Shaping a minibinder against a TrmB family transcriptional regulator

The chemical problem at this site is that greasy side chains, charged groups and exposed backbone share one largely helical surface, and a binder has to compensate for the water it displaces from each. The target is a TrmB family transcriptional regulator from Gammaproteobacteria, possibly just one domain of it, and the binder has 64 residues. All structures here are computer models, and the binding effects are predicted from them rather than measured.

Target sequence: MSSPLNNLNSLNLGDLEVAILDQLWREKSATVKTVYSCMRADYGHSTANTIQSAMERLFRKGLLARTKQGHAYSYTPKVSREALVASFMTGMIQRFGSDPATSLSAFVDSNGLDEEALLTINQLIEERRSQGESK

Starting binder: SPEEERMAEEYLRGAEKFFYGLRRPEDARAVEEAYREGAREGDYEKVLFRLIQVFLEYLRRERQ

A model of the two together, with the target as the first chain:
């Protein structure tokens, strides 16, 4: 089977988990305390325990790595924002089409995806294949 | 087909969760709009590619 990203499709992520990933993509690494402080303005109803539980779920799902620094874990994202989006888009293409290249070509012909968009999609798909196949 | 419709709804819900988690309600609305147009025509492949367009635009904005 290909990479863990094929099994961790964004359809299984809740709103809070996505928000935490977004925070960590910006922060590069953070403790639960830092994430909680940053998110309190936007998610004022979430407690530190709720944030900790969500970060632990993301770690168990393989989307975060962690390193102990003193008395707390510092978490880092194991997947980039681009890789997660590419995995989601690939999953969509594979579920509706038997031949993704043919389906994309037909869509471009009928709906006018511009050349830049097509190159971006192909690049994201190739980056995901290289990561999955090399591992 | 009912199966294609169910799958398209699954992807709609996933895309909405993604954009609501990012605090991007305008992108979530674009996802809903893309779904309604494709679903009205019964063209669920069109839904797929419209959703891809929303994600590509999001990525372009993030790269500024």
């Amino acid at each position: 089977m290909s990479s863990p990203l094929n099994n961790l499709n964004s359809l299984n992520l809740g709103d809070l988990e996505v928000a935490i990933l977004d925070q960590l993509w910006r922060e590069k690494s953070a403790t639960v305390k830092t994430v909680y402080s940053c998110m309190r303005a936007d998610y004022g109803h979430s407690t530190a325990n709720t944030i900790q539980s969500a970060m632990e779920r993301l770690f168990r799902k393989g989307l975060l790595a962690r390193t102990k620094q003193g008395h707390a874990y510092s978490y880092t994202p194991k997947v980039s924002r681009e890789a997660l989006v590419a995995s989601f888009m690939t999953g969509m293409i594979q579920r509706f089409g038997s031949d993704p290249a043919t389906s994309l070509s037909a869509f471009v012909d009928s709906n006018g995806l511009d050349e830049e968009a097509l190159l971006t999609i192909n690049q994201l798909i190739e980056e995901r294949r290289s990561q999955g196949e090399s591992k | 087909s009912p199966e294609e419709e169910r799958m398209a709804e699954e992807y709609l819900r996933g895309a909405e969760k993604f954009f609501y988690g990012l605090r991007r309600p305008e992108d979530a609305r674009a996802v809903e709009e893309a779904y309604r147009e494709g679903a009205r025509e019964g063209d669920y492949e069109k839904v797929l590619f419209r959703l891809i367009q929303v994600f590509l635009e999001y990525l372009r904005r993030e790269r500024q």

The binder meets the target mainly through helices 1 and 3. Each round makes substitutions in the template, meaning the best binder so far, and they carry forward only if the variant improves on it.

Round 1 makes L51F and R60L. In the modelled complex, this variant binds far less favorably than the template. On helix 3, L51 rests against target M92, while R60 has no lasting contact. The variant cannot be placed reliably, so crowding by the larger ring at 51 is only a guess.

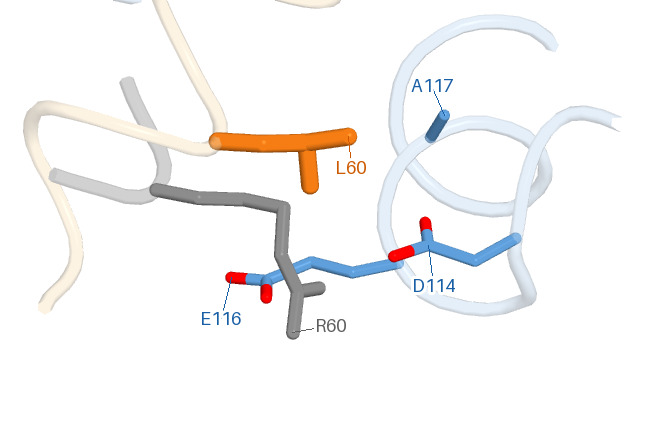
R60L near target D114, E116 and A117, with the old side chain gray, the new one orange and target residues blue. The close-ups each come from a single predicted structure, whose polar contacts are dashed; the text goes by what most predictions agree on, which may be fewer bonds.

Round 2 combines Y11F, L22M, Y44L and Q53E, which together are predicted to strongly disfavor binding. In the template, Y11 hydrogen bonds to the backbone of target G91, L22 meets target V18 and D22, Y44 meets target F96, and Q53 lies on target F107 and L113. No dependable pose emerges. Losing the hydroxyl at 11 or putting charge on a nonpolar patch at 53 could contribute.

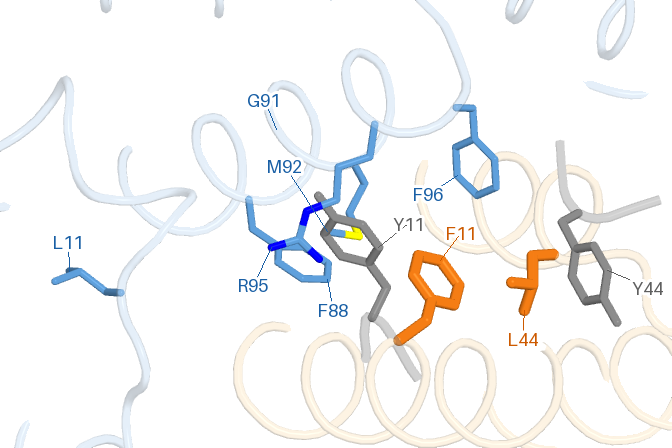
Y11F and Y44L with target L11, F88, G91, M92, R95 and F96.

Round 3 pairs A8W with Y58D. Relative to the template, they seem to sharply disfavor complex formation in the model. A8 on helix 1 touches target F96, and Y58 on helix 3 lies against target R81 and hydrogen bonds to it. The new arrangement is uncertain, but tryptophan may be too bulky, and aspartate may be too short to replace the tyrosine.

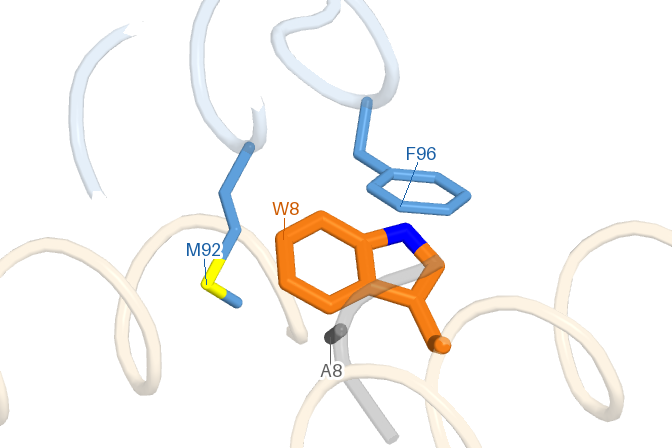
A8W beside target M92 and F96.

Round 4 brings K17N and R23Q, which are expected to strengthen the complex. K17 on helix 1 only grazes the target, whereas N17 hydrogen bonds to the backbone of target L13 and settles against target G14 and D15. In the binder's loop, Q23 keeps arginine's contact with target D42. A short, neutral side chain plausibly fits better at 17, though neither change is isolated. Both enter the template.

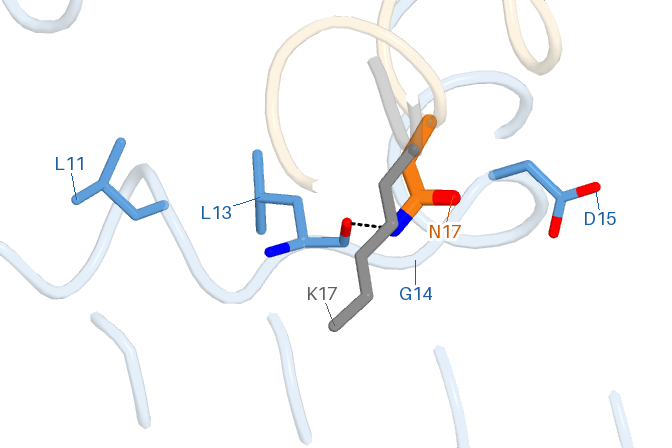
K17N beside target L11, L13, G14 and D15.

Under round 5's F18I and Q23A, predicted binding is much worse. F18 on helix 1 sits among target V18, L84, V85 and F88, and Q23 touches target D42. The variant has no convincing placement. Isoleucine is still greasy, so any harm at 18 probably comes from its smaller, branched shape.

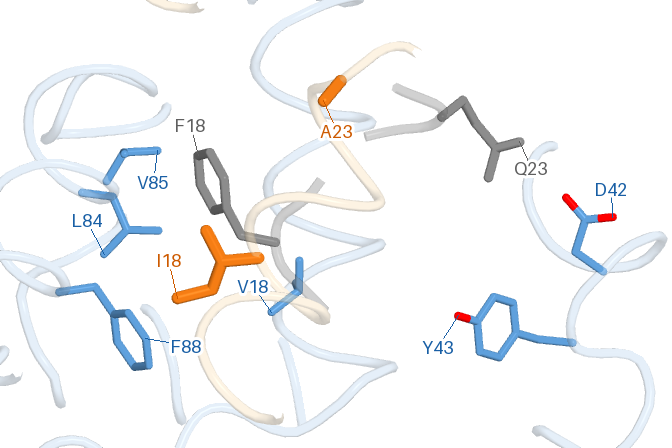
F18I and Q23A with target V18, D42, Y43, L84, V85 and F88.

Round 6 sets N17D and F18H against the template: far weaker, by prediction. No trustworthy pose shows whether the bond from N17 to target L13 or the packing around F18 survives. Aspartate would bring negative charge near target D15, and histidine would put a polar ring among hydrocarbons. Either could be costly.

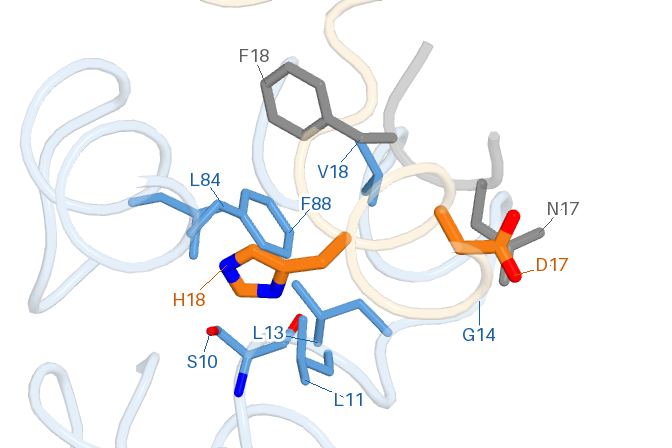
F18H and N17D laid onto the earlier pose, near target L11, L13, G14, V18, L84 and F88.

Round 7 makes F55K and E62Q. The variant is modelled to bind far less favorably. F55 on helix 3 covers target V85, F88, M89 and M92, and E62 forms a salt bridge with target R81. The new contacts are unresolved, but I suspect the lysine, since burying a charge without a partner is expensive.

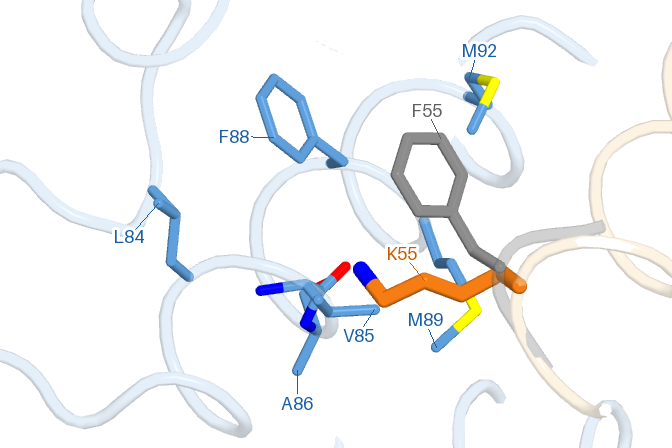
F55K laid onto the earlier pose, among target L84, V85, A86, F88, M89 and M92.

In round 8, F18T and L56F within the binding region heavily disfavor computed binding. Threonine removes the ring that covers target V18, L84, V85 and F88, while phenylalanine adds bulk where L56 fits against target M89, A117, T120 and I121. One site may be underfilled and the other overfilled, though there is no reliable pose to check.

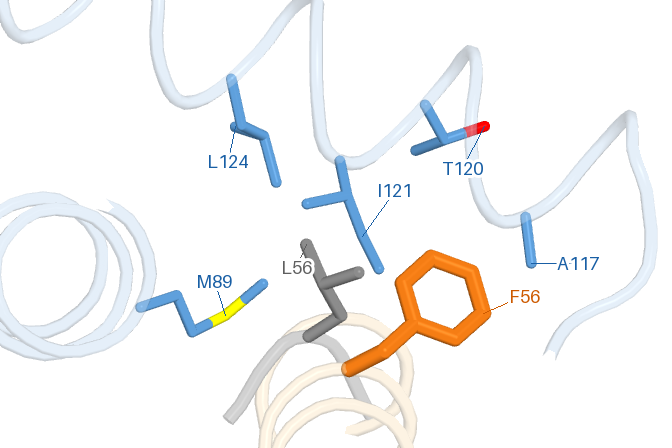
L56F with target M89, A117, T120, I121 and L124.

Round 9 pairs L22V with P25R. Relative to the template, they appear to favor complex formation in the model. L22 on helix 1 touches target V18 and D22, and valine keeps only the latter. Position 25 on helix 2 has no steady target contact before or after. The contacts do not explain this gain, but both substitutions carry forward.

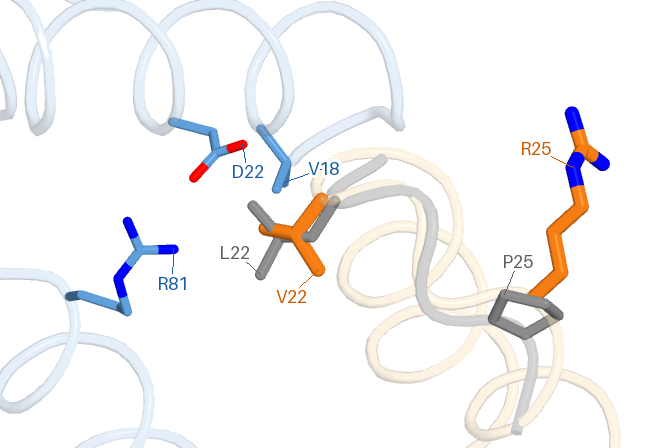
L22V and P25R with target V18, D22 and R81.

Round 10 combines Y11Q, F18H, Y20W and F49Q, and is expected to weaken the complex greatly. Y20 barely reaches the target, but Y11 lies on target L11 and M92, F18 on target V18, L84 and V85, and F49 on target F107 and L113. Making these packing residues more polar is a likely cost, although the variant's placement is uncertain.

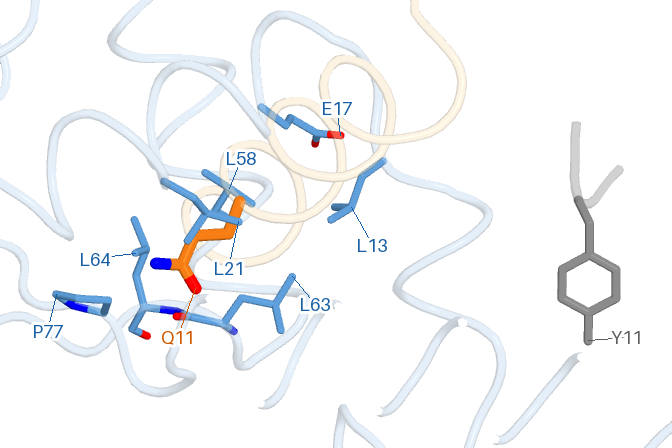
Y11Q laid onto the earlier pose, with target L13, E17, L21, L58, L63, L64 and P77.

With F49D and Y58F in round 11, computed binding is much worse. F49 on helix 3 contacts target F107, N111 and L113, whereas D49 holds on to nothing. F58 still lies against target R81 and V85 but lacks the hydroxyl that bonds to the arginine. Binder L56 also loses target I121. Lost packing and the lost hydrogen bond may both matter.

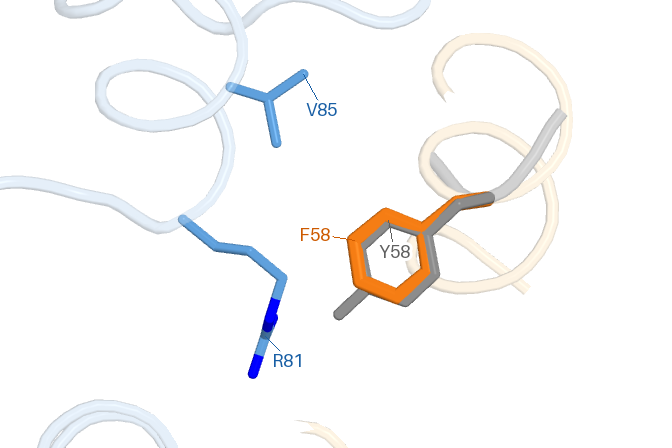
Y58F beside target R81 and V85, with the old binder laid onto the new pose.

Round 12 compares G14V plus Y58D with the template: far weaker predicted binding. G14 on helix 1 only brushes target F88, while Y58 engages target R81 and V85. No clear pose results. Y58D also features in the poor variant of round 3, which makes it the likelier cause without proving it.

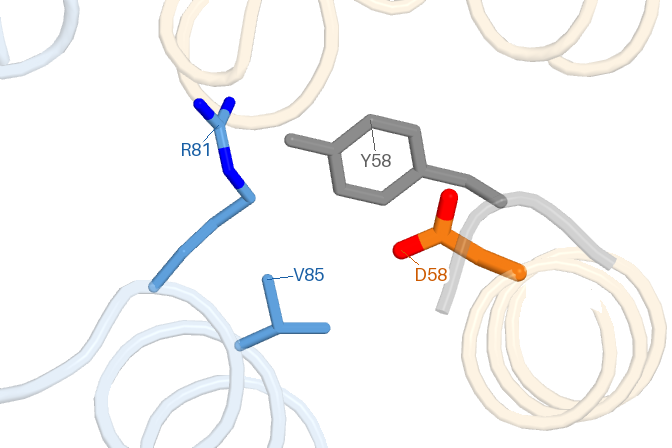
Y58D beside target R81 and V85.

Round 13 makes G21A and I52V, and the simulated variant binds far less favorably. A21 on helix 1 gains packing against target D15 and V18, and its backbone hydrogen bonds to target Y43. On helix 3, V52 keeps target M89 but trades target M92 and I93 for F107. Binder Y11 and N17 also lose target L11 and G14, respectively. These small size changes may shift how both helices sit.

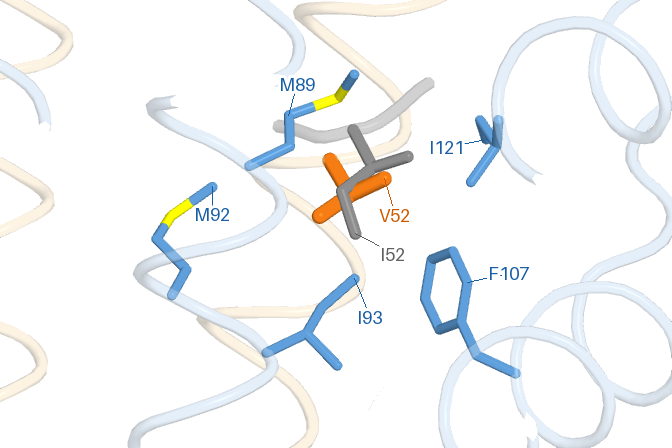
I52V among target M89, M92, I93, F107 and I121.

In round 14, Y11H and N17S have a roughly neutral influence on predicted binding. H11 stays against target G91 and M92, loses target L11, and hydrogen bonds to target N9 instead of G91. S17 still touches target G14 but drops the bond to target L13. Neither original hydrogen bond seems indispensable in this combination. The template stays as it is.

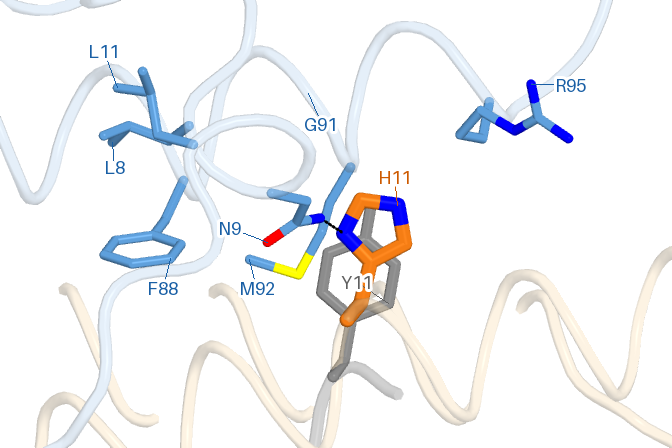
Y11H with target N9, L11, F88, G91, M92 and R95.

Round 15 pairs L48M with L59W, both on helix 3. They seem to leave modelled complex formation about unaffected. M48 keeps target M92 and F96 while losing target R95, and W59 keeps target E82 while exchanging target V85 for L124. These positions apparently accept other large nonpolar side chains, but neither substitution is kept.

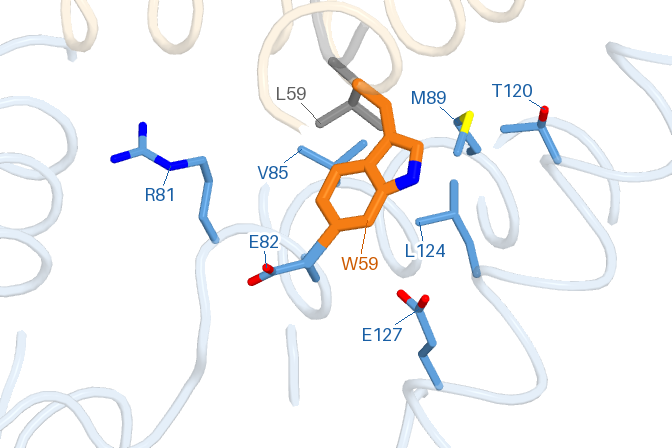
L59W with target R81, E82, V85, M89, T120, L124 and E127.

Round 16 brings E45D and E62V, which are expected to leave the complex essentially unchanged. The shorter D45 hardly reaches target F96, and V62 still touches target R81 without the salt bridge. That bridge may be worth little, as is common for ion pairs near water, which adds to the suspicion on F55K in round 7. The template stands.

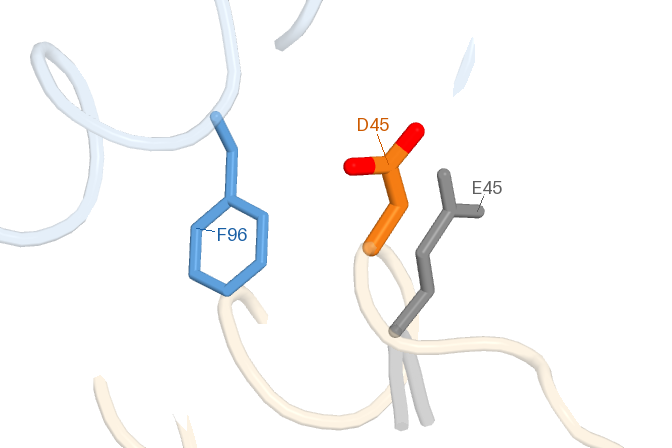
E45D beside target F96.

Under round 17's G14I, Q23G, K46A and Q53L, predicted binding is better. I14 rests on target L11 and F88, where glycine offers almost nothing. A46 gains target F107, and L53 covers target F107 as well as L113, while G23 gives up target D42. Elsewhere, binder E45 gains a hydrogen bond to target S103, F49 gains target F96 and I121, and L56 loses target I121. Broader nonpolar coverage probably explains the gain, though no single substitution can claim it. All four are kept.

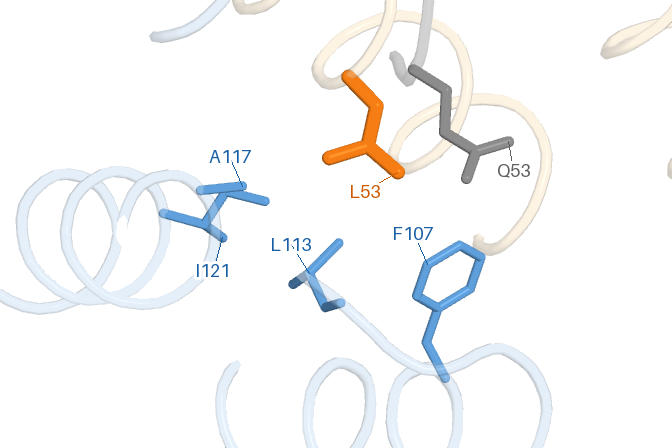
Q53L with target F107, L113, A117 and I121.

Round 18 sets Y11W and L51K against the template: far weaker, as computed. Y11 fits among target L11, G91, M92 and R95, and L51 touches that same methionine. With no credible pose, I can only infer that tryptophan is too large here or that lysine's charge is unwelcome beside target M92.

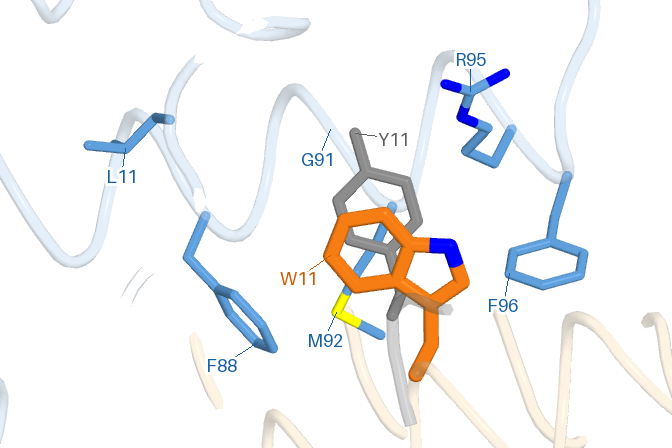
Y11W with target L11, F88, G91, M92, R95 and F96.

The best design is the one from round 17, carrying G14I, K17N, L22V, R23G, P25R, K46A and Q53L relative to the start. It is predicted to bind far better than the starting binder, with a confidently modelled interface.

Final binder: SPEEERMAEEYLRIAENFFYGVGRREDARAVEEAYREGAREGDYEAVLFRLILVFLEYLRRERQ

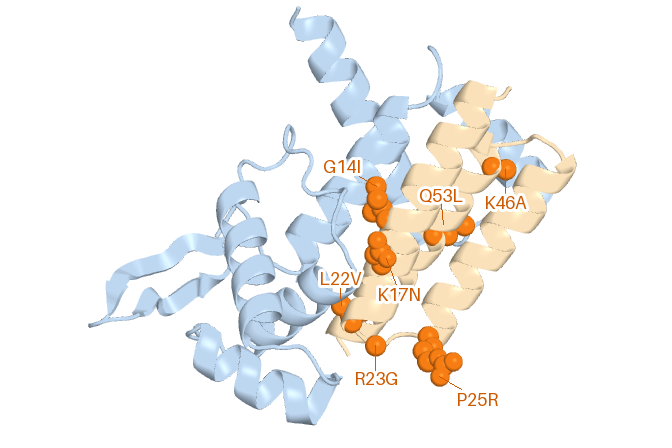
The final complex, with the target pale blue, the binder pale orange and side chains that differ from the start as orange spheres.

The predictions favor a continuous, closely fitted nonpolar face. Binder F18, L48, L51, I52 and F55 cover the target's stretch from L84 to F96, joined by Y11 and I14, while A46, F49, L53 and L56 extend the coverage toward target F107, L113 and A117. The best model has aromatic rings at binder positions 11, 18, 49 and 55, and aliphatic side chains at 14, 51, 52, 53 and 56. Around that face, the predictions favor a short, neutral polar residue at 17 and tyrosine at 58, the latter against target R81. Binder positions 45, 48, 59 and 62 look more forgiving.

Because the substitutions come in groups, what to avoid is an inference too. The predictions lean against charge at binder positions 49, 51 and 55, replacing the phenylalanine at 18, aspartate at 58, and shrinking 52 or enlarging 51 and 56.